# Side-chain recognition in a minibinder for YbeY

The target is endoribonuclease YbeY from a Chloroflexota bacterium.

Target sequence: MGAAVAVDLEIIDETGLAERHLGLIRAMVRRTLETQNLDGQYQLSVTVVDDARSRELNATHRGIDSATDVLSFPLVTDDGASFVLPPGEATHLGDIVISFHRAIEQARDYGHTPEREIGYLAVHGTLHLLGYDHEDDEDRMLMRIREEEVLADLPR

Starting binder: SDEEEREELIEELREQIKKAKRYIEELEKIIAALMEAVKNQKDSKEIRKYKILVALYAIILKMTFNHLANLKERLREVKDGSDDDDDDRRRR

In silico complex, binder last:
Amino acid sequence: MGAAVAVDLEIIDETGLAERHLGLIRAMVRRTLETQNLDGQYQLSVTVVDDARSRELNATHRGIDSATDVLSFPLVTDDGASFVLPPGEATHLGDIVISFHRAIEQARDYGHTPEREIGYLAVHGTLHLLGYDHEDDEDRMLMRIREEEVLADLPR
Amino acid sequence: SDEEEREELIEELREQIKKAKRYIEELEKIIAALMEAVKNQKDSKEIRKYKILVALYAIILKMTFNHLANLKERLREVKDGSDDDDDDRRRR
Repeated sequence: MGAAVAVDLEIIDETGLAERHLGLIRAMVRRTLETQNLDGQYQLSVTVVDDARSRELNATHRGIDSATDVLSFPLVTDDGASFVLPPGEATHLGDIVISFHRAIEQARDYGHTPEREIGYLAVHGTLHLLGYDHEDDEDRMLMRIREEEVLADLPR
Repeated sequence: SDEEEREELIEELREQIKKAKRYIEELEKIIAALMEAVKNQKDSKEIRKYKILVALYAIILKMTFNHLANLKERLREVKDGSDDDDDDRRRR
């Protein structure tokens, strides 16, 4: 019943500083996907990077020459089909990039744990791969609801 | 025991290396499909979108190659430690 989703998640820590958080990232990504009632086989990645790499990717992706806390590169359409790979293979959702130092700084600024912030960014990035956005108030509210649903068990 | 823990780490690293290699193959397929989409697309906005994605996935592929290289280095270090530092052979 609840085990219909097969997820092949690659996690890469380019910083060498996030070892103790990788299990949490895996759990948060998997839990987020489970809330979406998906059927099938999915592939995605999460890469943890430093500010220099985040800046490079953000400049390439959005034309903004600065680091950011999380980036997502979705490869699926609104109906969940890959727009670059043939049907019948596992669906590659895309890739998530988390800036480690930005996450730590934001946790400090918000007064909660690094675990809480890193978990949030993993959930947030996964929802972006699934087509959620936050360009208007309704979309922002829906995305926030999904985030809170997944994060409910995580201590602050 | 120390030997059992070392063997478990070796097997874990071998599995991670295998997964990274498979992921590199998937990234290469994604890049090839994006490059093919650029050739077949006539809409200039879609062409730009696919070119940006090619550039992004090229960076991700580079990051994954670096990850694989690091895993191989870690495996070598663990295996070299198990061979024990052979000072009598090293000195000469």

All structures and binding effects described here are computed predictions, and none has been measured.

## Contacts along both binder helices

The variant with binder edits Tyr23 to His, Tyr50 to Met and Met63 to Leu is predicted to bind more weakly than the starting design. Originally, Tyr23 lies against target Glu10 and Ile12 and hydrogen-bonds to target Ser45 and Asp95. Tyr50 rests on the target's Phe83, and Met63 on its Thr47 and Arg53. The variant has no reliable placement, so the cause is unclear, and the starting binder remains the working design.

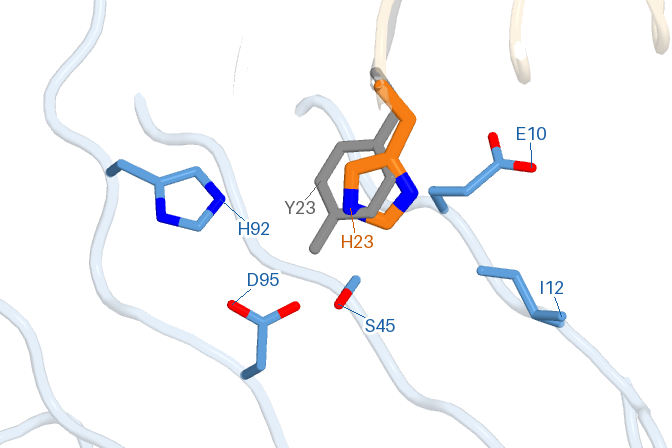
Tyr23 to His near target Glu10, Ile12, Ser45 and Asp95, with the old side chain gray, the new one orange and target residues blue. In every panel, a dashed line is a polar contact in that particular model; some don't hold up in repeat predictions, and the text doesn't count them.

## The second helix and the target's helical face

The model says that Ile59 to Lys with His67 to Val greatly weakens the interface. Ile59 normally meets target Glu56 and Leu57, while His67 covers target Ile12. No convincing complex emerges, and both edits are dropped. A charged lysine may be a poor partner for the target's leucine, but the edits cannot be judged separately.

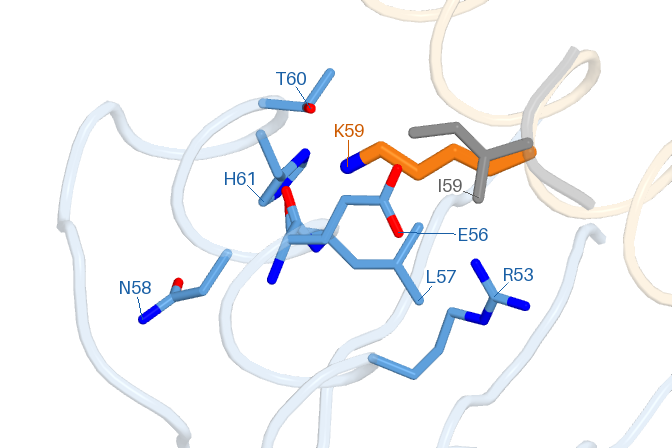
Ile59 to Lys near target Glu56, Leu57 and Thr60, with the variant laid onto the earlier design's pose.

Here Leu56 to Val is examined. Predicted binding is greatly enhanced, and the edit enters the working design. Leucine contacts target Leu57, Thr60, His61 and Phe73; valine keeps all but Leu57. Binder Ile52 now reaches target His61, although binder Thr64 leaves target Ile12. The shorter nonpolar side chain probably fits this site with less crowding, letting the helix settle against the target.

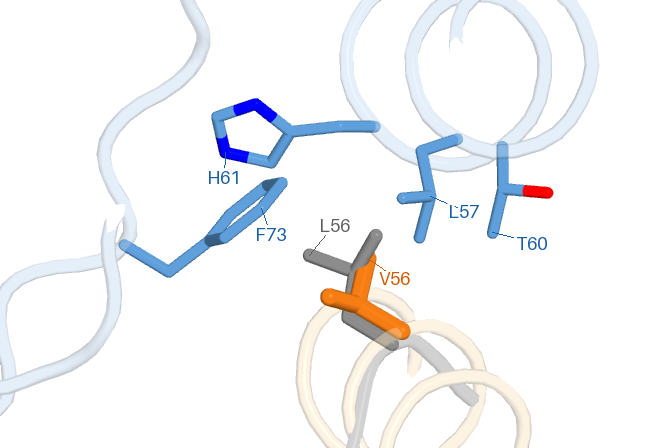
Leu56 to Val among target Leu57, Thr60, His61 and Phe73.

The variant combining Gln16 to Lys, Ile60 to Leu and Lys62 to Glu is expected to bind more strongly, and all three edits are kept. Binder positions 16 and 62, previously without stable contacts, form salt bridges to target Glu19 and Arg53, respectively. Position 60 moves from the target's Phe73 to its Leu57 and Asp95. Charge pairing may outweigh the new proximity of binder Glu62 to target Glu56 and of binder Glu12 to target Glu19, though no edit is isolated.

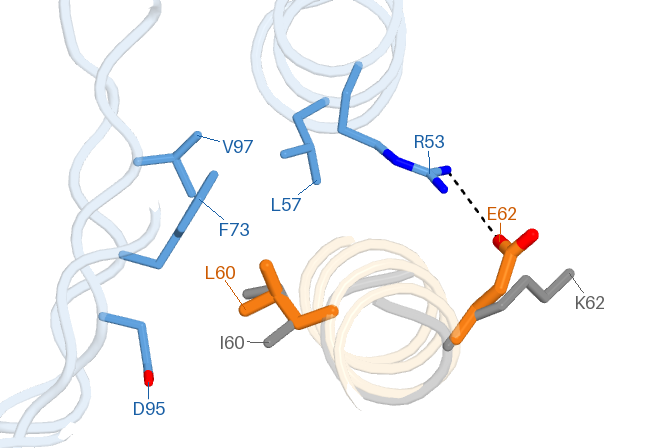
Ile60 to Leu and Lys62 to Glu near target Arg53, Leu57, Phe73 and Asp95.

## The loop edge and the helical face

According to the model, Lys29 to Arg leaves the interface about as strong as before. Either side chain only grazes Leu85 in a target loop, so exchanging one long positive residue for another probably matters little. Lys29 stays.

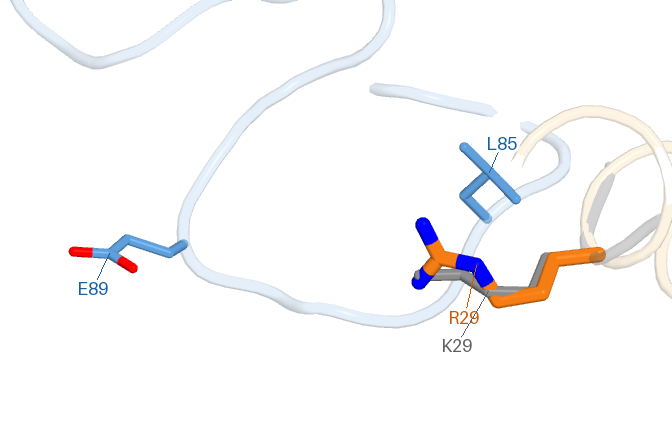
Lys29 to Arg beside target Leu85 and Glu89.

Next come Ala37 to Leu and Met63 to Ile. Computed binding is enhanced, and both are carried forward. Leu37 brushes target Phe83 and Val84, where alanine has no lasting contact. Met63 by now touches target Glu14, Thr47, Arg53 and Leu57, of which isoleucine retains Glu14 and Arg53. Binder Thr64 regains target Ile12, binder Lys19 hydrogen-bonds to the backbone of target Leu9, and binder Leu60 loses target Leu57. A compact residue at 63 may seat the helix better, but Leu37 could also contribute.

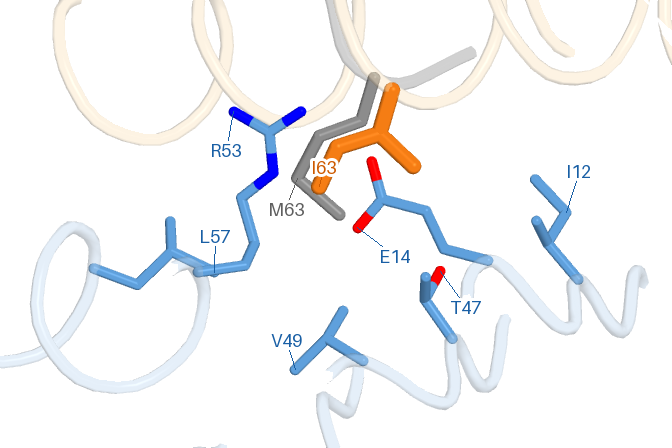
Met63 to Ile near target Glu14, Thr47, Arg53 and Leu57.

The variant with Val56 to Ser and Ile59 to Leu is expected to bind far more weakly, and it is set aside. Leu59 keeps isoleucine's partners, target Glu56, Leu57 and Thr60. Ser56 still touches target Phe73, but gives up packing against target Thr60 and His61 for a hydrogen bond to the histidine. That bond may be poor compensation for lost nonpolar surface, although the altered shape at 59 could share responsibility.

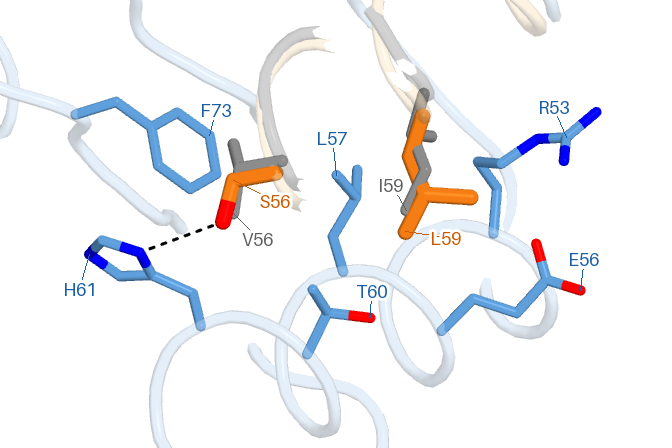
Ile59 to Leu and Val56 to Ser near target Glu56, Leu57, Thr60, His61 and Phe73.

Modelling indicates that Ile52 to Thr makes little difference to the interface. Both side chains branch close to the backbone and lean on target His61, which may explain why the smaller, more polar one suffices. The working design keeps Ile52.

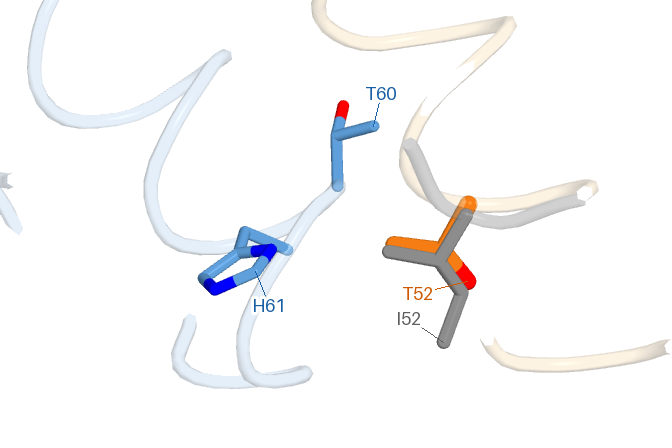
Ile52 to Thr beside target Thr60 and His61.

## The first helix and the target's strands

Here Lys19 to Gly, Glu26 to Arg and Lys29 to Arg are examined together. Predicted binding is essentially unaffected, and none is adopted. Glycine loses the bond to target Leu9 but also removes a positive charge near target Arg26. Binder Arg26 trades a hydrogen bond with target His92 for a salt bridge with target Asp8. Arg29 lies more fully on target Leu85, and binder Arg22 pairs with target Glu10. Binder Leu60 and Thr64 lose their packing, so gains and losses may cancel.

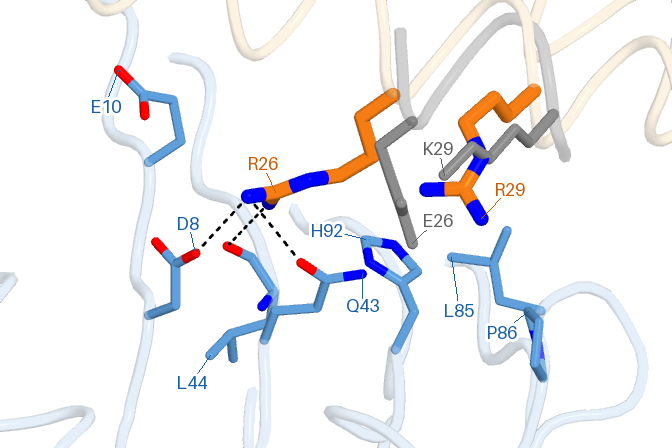
Glu26 to Arg and Lys29 to Arg near target Asp8, Gln43, Leu85 and His92.

The Ala20 to Tyr variant is expected to bind more weakly than the working design and is not retained. Alanine just reaches target Glu10, whereas tyrosine lies on target Ile12 and hydrogen-bonds to the backbone of target Ile11. Meanwhile, binder Lys19 loses its bond to target Leu9. The bulky ring may nudge the helix out of position, costing more than the new contacts supply.

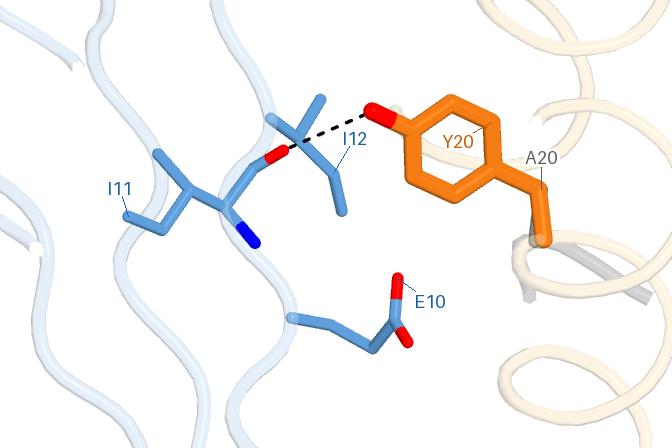
Ala20 to Tyr beside target Glu10, Ile11 and Ile12.

The model finds that Tyr23 to Gln with Ala33 to Gly leaves predicted binding roughly level. Glutamine keeps contact with target Glu10 but loses target Ile12, Ser45 and Asp95, and glycine loosens the contact with target Val84. Binder Lys19 and Leu60 also lose partners. The contacts do not explain this tolerance, and neither edit is kept.

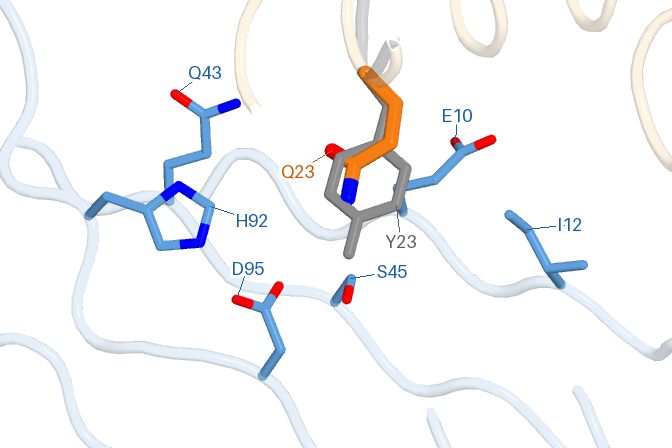
Tyr23 to Gln near target Glu10, Ile12, Ser45 and Asp95.

## The third helix

Here the edit is Asp85 to Val, near the binder's C terminus. Computed binding is about the same. Neither residue makes a sustained contact with the target, which probably explains why removing the charge matters so little. Asp85 remains.

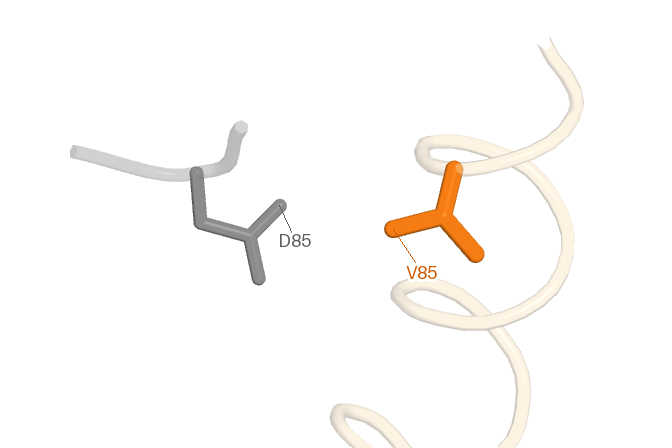
Asp85 to Val, with the old binder laid onto the new pose and no target residue close enough to draw.

## The middle of the second helix

The variant with Ile59 to Arg and Leu60 to Arg is predicted to bind much more weakly, and it is discarded. In the working design, Ile59 sits against target Glu56, Leu57 and Thr60, and Leu60 against target Asp95. Despite these acidic neighbours, the arginine variant finds no dependable pose. Long, charged side chains may be hard to accommodate where the surfaces pack closely.

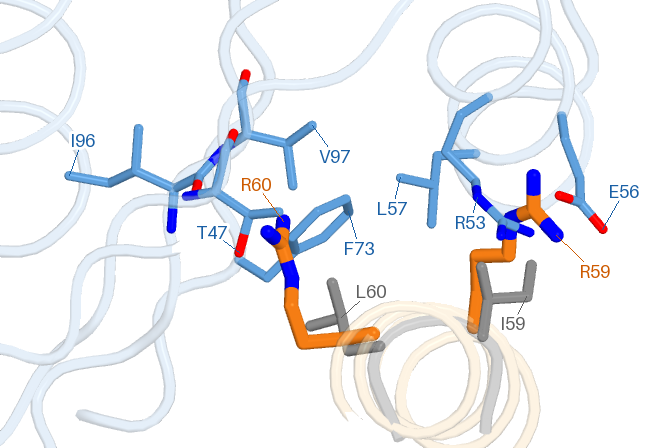
Leu60 to Arg and Ile59 to Arg near target Arg53, Glu56, Leu57 and Phe73, with the variant laid onto the earlier design's pose.

## Polar partners of the first helix

The model says that Glu26 to Arg, made alone, leaves the interface comparably strong. Glutamate hydrogen-bonds to target His92; arginine still rests on that histidine but bonds to target Gln43 and forms a salt bridge with target Asp8. The two polar arrangements seem about equivalent, perhaps because water competes for both. Glu26 stays.

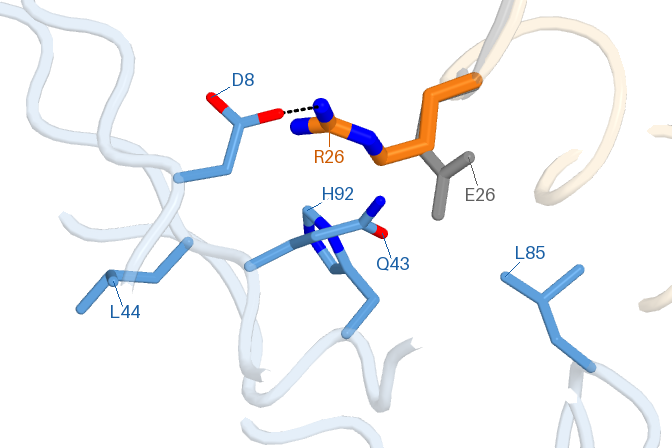
Glu26 to Arg near target Asp8, Gln43 and His92.

Here Lys16 to Arg, Tyr23 to Arg and Glu26 to Ser are examined. Predicted binding is diminished, so the working design stands. Arg16 turns a glancing contact with target Glu19 into a salt bridge. Arg23 retains target Ile12 and Ser45 and pairs with target Asp95, but loses target Glu10. Ser26 gives up target His92 and only skims target Gln43. Since a variant with Gln23 is tolerated, the missing tyrosine alone seems an unlikely cause; the short serine or the added charge may matter.

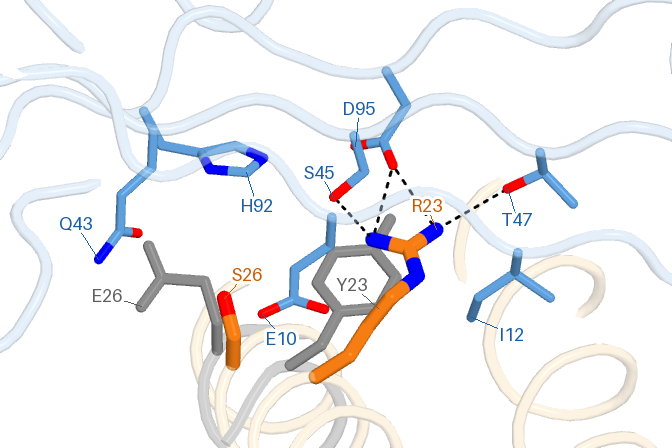
Tyr23 to Arg and Glu26 to Ser near target Glu10, Ile12, Gln43, Ser45, His92 and Asp95.

The Leu27 to Tyr variant is expected to bind on par with the working design. Leucine has no regular partner, while tyrosine hydrogen-bonds to target Ser45 and Asp95. Binder Lys19 gains a salt bridge to target Asp8, but binder Tyr23 leaves target Ile12 and Ser45 and bonds to the backbone of target Asp8. The new tyrosine appears to take over part of its neighbour's role without adding to it, and Leu27 is kept.

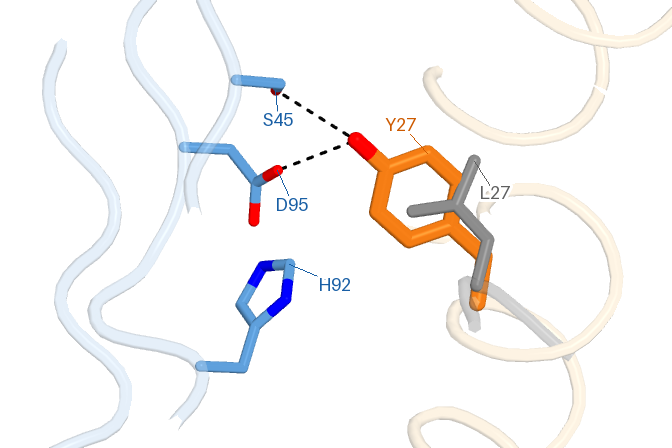
Leu27 to Tyr near target Ser45, His92 and Asp95.

## The borders of the interface

In the model, Leu37 to Lys with Ala55 to His leaves interface strength little changed. Where leucine makes only light contact, lysine hydrogen-bonds to the backbone of target Phe83 and lies along target Val84. His55 presses on target Thr60, which alanine scarcely reaches, but binder Ile59 loses that same partner. The exchange may offset the gains, and neither edit is carried forward.

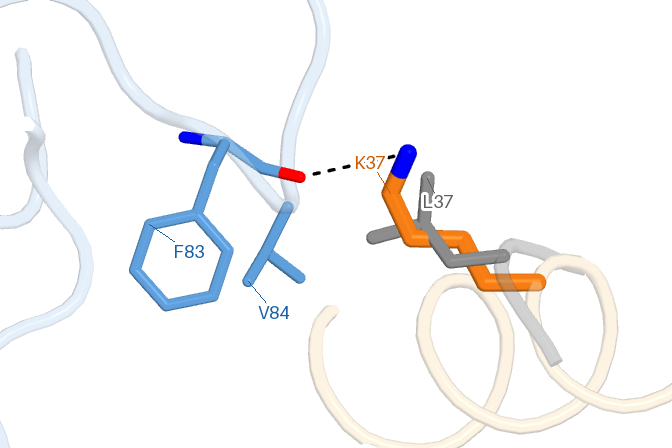
Leu37 to Lys beside target Phe83 and Val84.

Here Ile52 to Thr, Ile63 to Met and Asn66 to Glu are combined. Computed binding is diminished, and the edits are dropped. Thr52 keeps target His61, Met63 keeps target Glu14 and Arg53, and Glu66 turns a faint contact with that arginine into a salt bridge. However, binder Lys19 and Thr64 lose the contacts that appeared when Ile63 and Leu37 were introduced. Thr52 is neutral alone, so the cost probably lies with Met63, Glu66 or both.

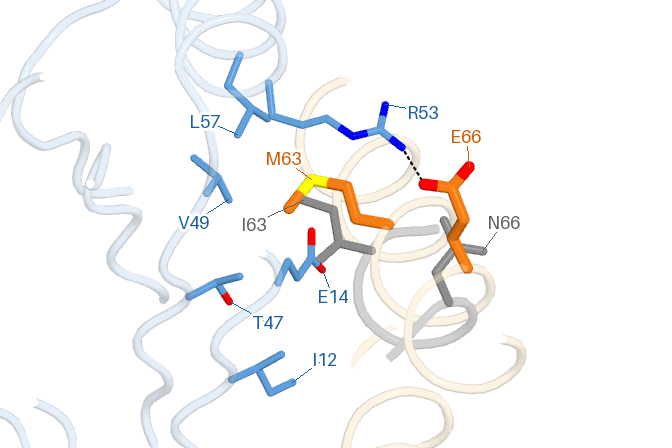
Ile63 to Met and Asn66 to Glu near target Ile12, Glu14, Arg53 and Leu57.

## What YbeY favors in a binder

The best design carries Gln16 to Lys, Ala37 to Leu, Leu56 to Val, Ile60 to Leu, Lys62 to Glu and Met63 to Ile. It is predicted to bind far more strongly than the starting binder, with a confidently modelled interface.

Best design: SDEEEREELIEELREKIKKAKRYIEELEKIIAALMELVKNQKDSKEIRKYKILVAVYAILLEITFNHLANLKERLREVKDGSDDDDDDRRRR

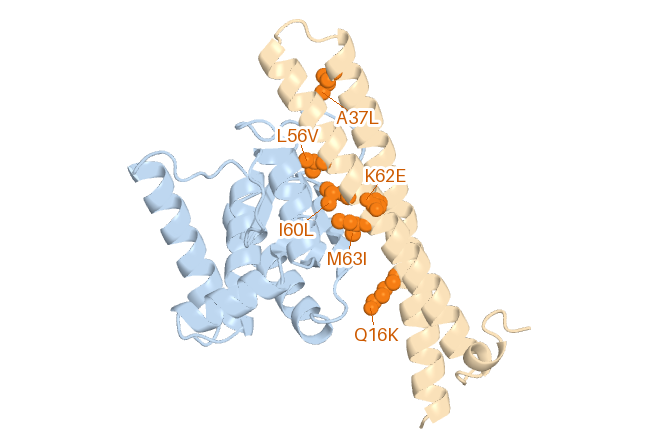
The whole final complex, with the target pale blue, the binder pale orange and side chains that differ from the start as orange spheres.

The predictions favor a closely fitting, nonpolar face on the binder's second helix. The clearest preference is for a small hydrophobic residue, valine, at binder position 56, against target Thr60, His61 and Phe73. Binder Ile59, Leu60 and Ile63 extend this face, and binder Glu62 complements target Arg53, although their support comes from combined edits.

Binder Tyr57 bonds to target Asp95 and the backbone of target Phe73, while binder Ile30, Ala33, Leu34, Tyr50 and Leu53 cover the target loop residues Leu75 and Phe83 to Leu85. None of these binder positions is tested alone. On the first helix, the predictions favor a small residue at 20, accept glutamate or arginine at 26, and allow some latitude at 23.

The predictions argue against bulk at binder position 20 and against combinations that put serine at 56 or positive charges at 59 and 60. Extra hydrogen bonds and salt bridges often bring no predicted gain, and the fit of the packed face appears to matter more.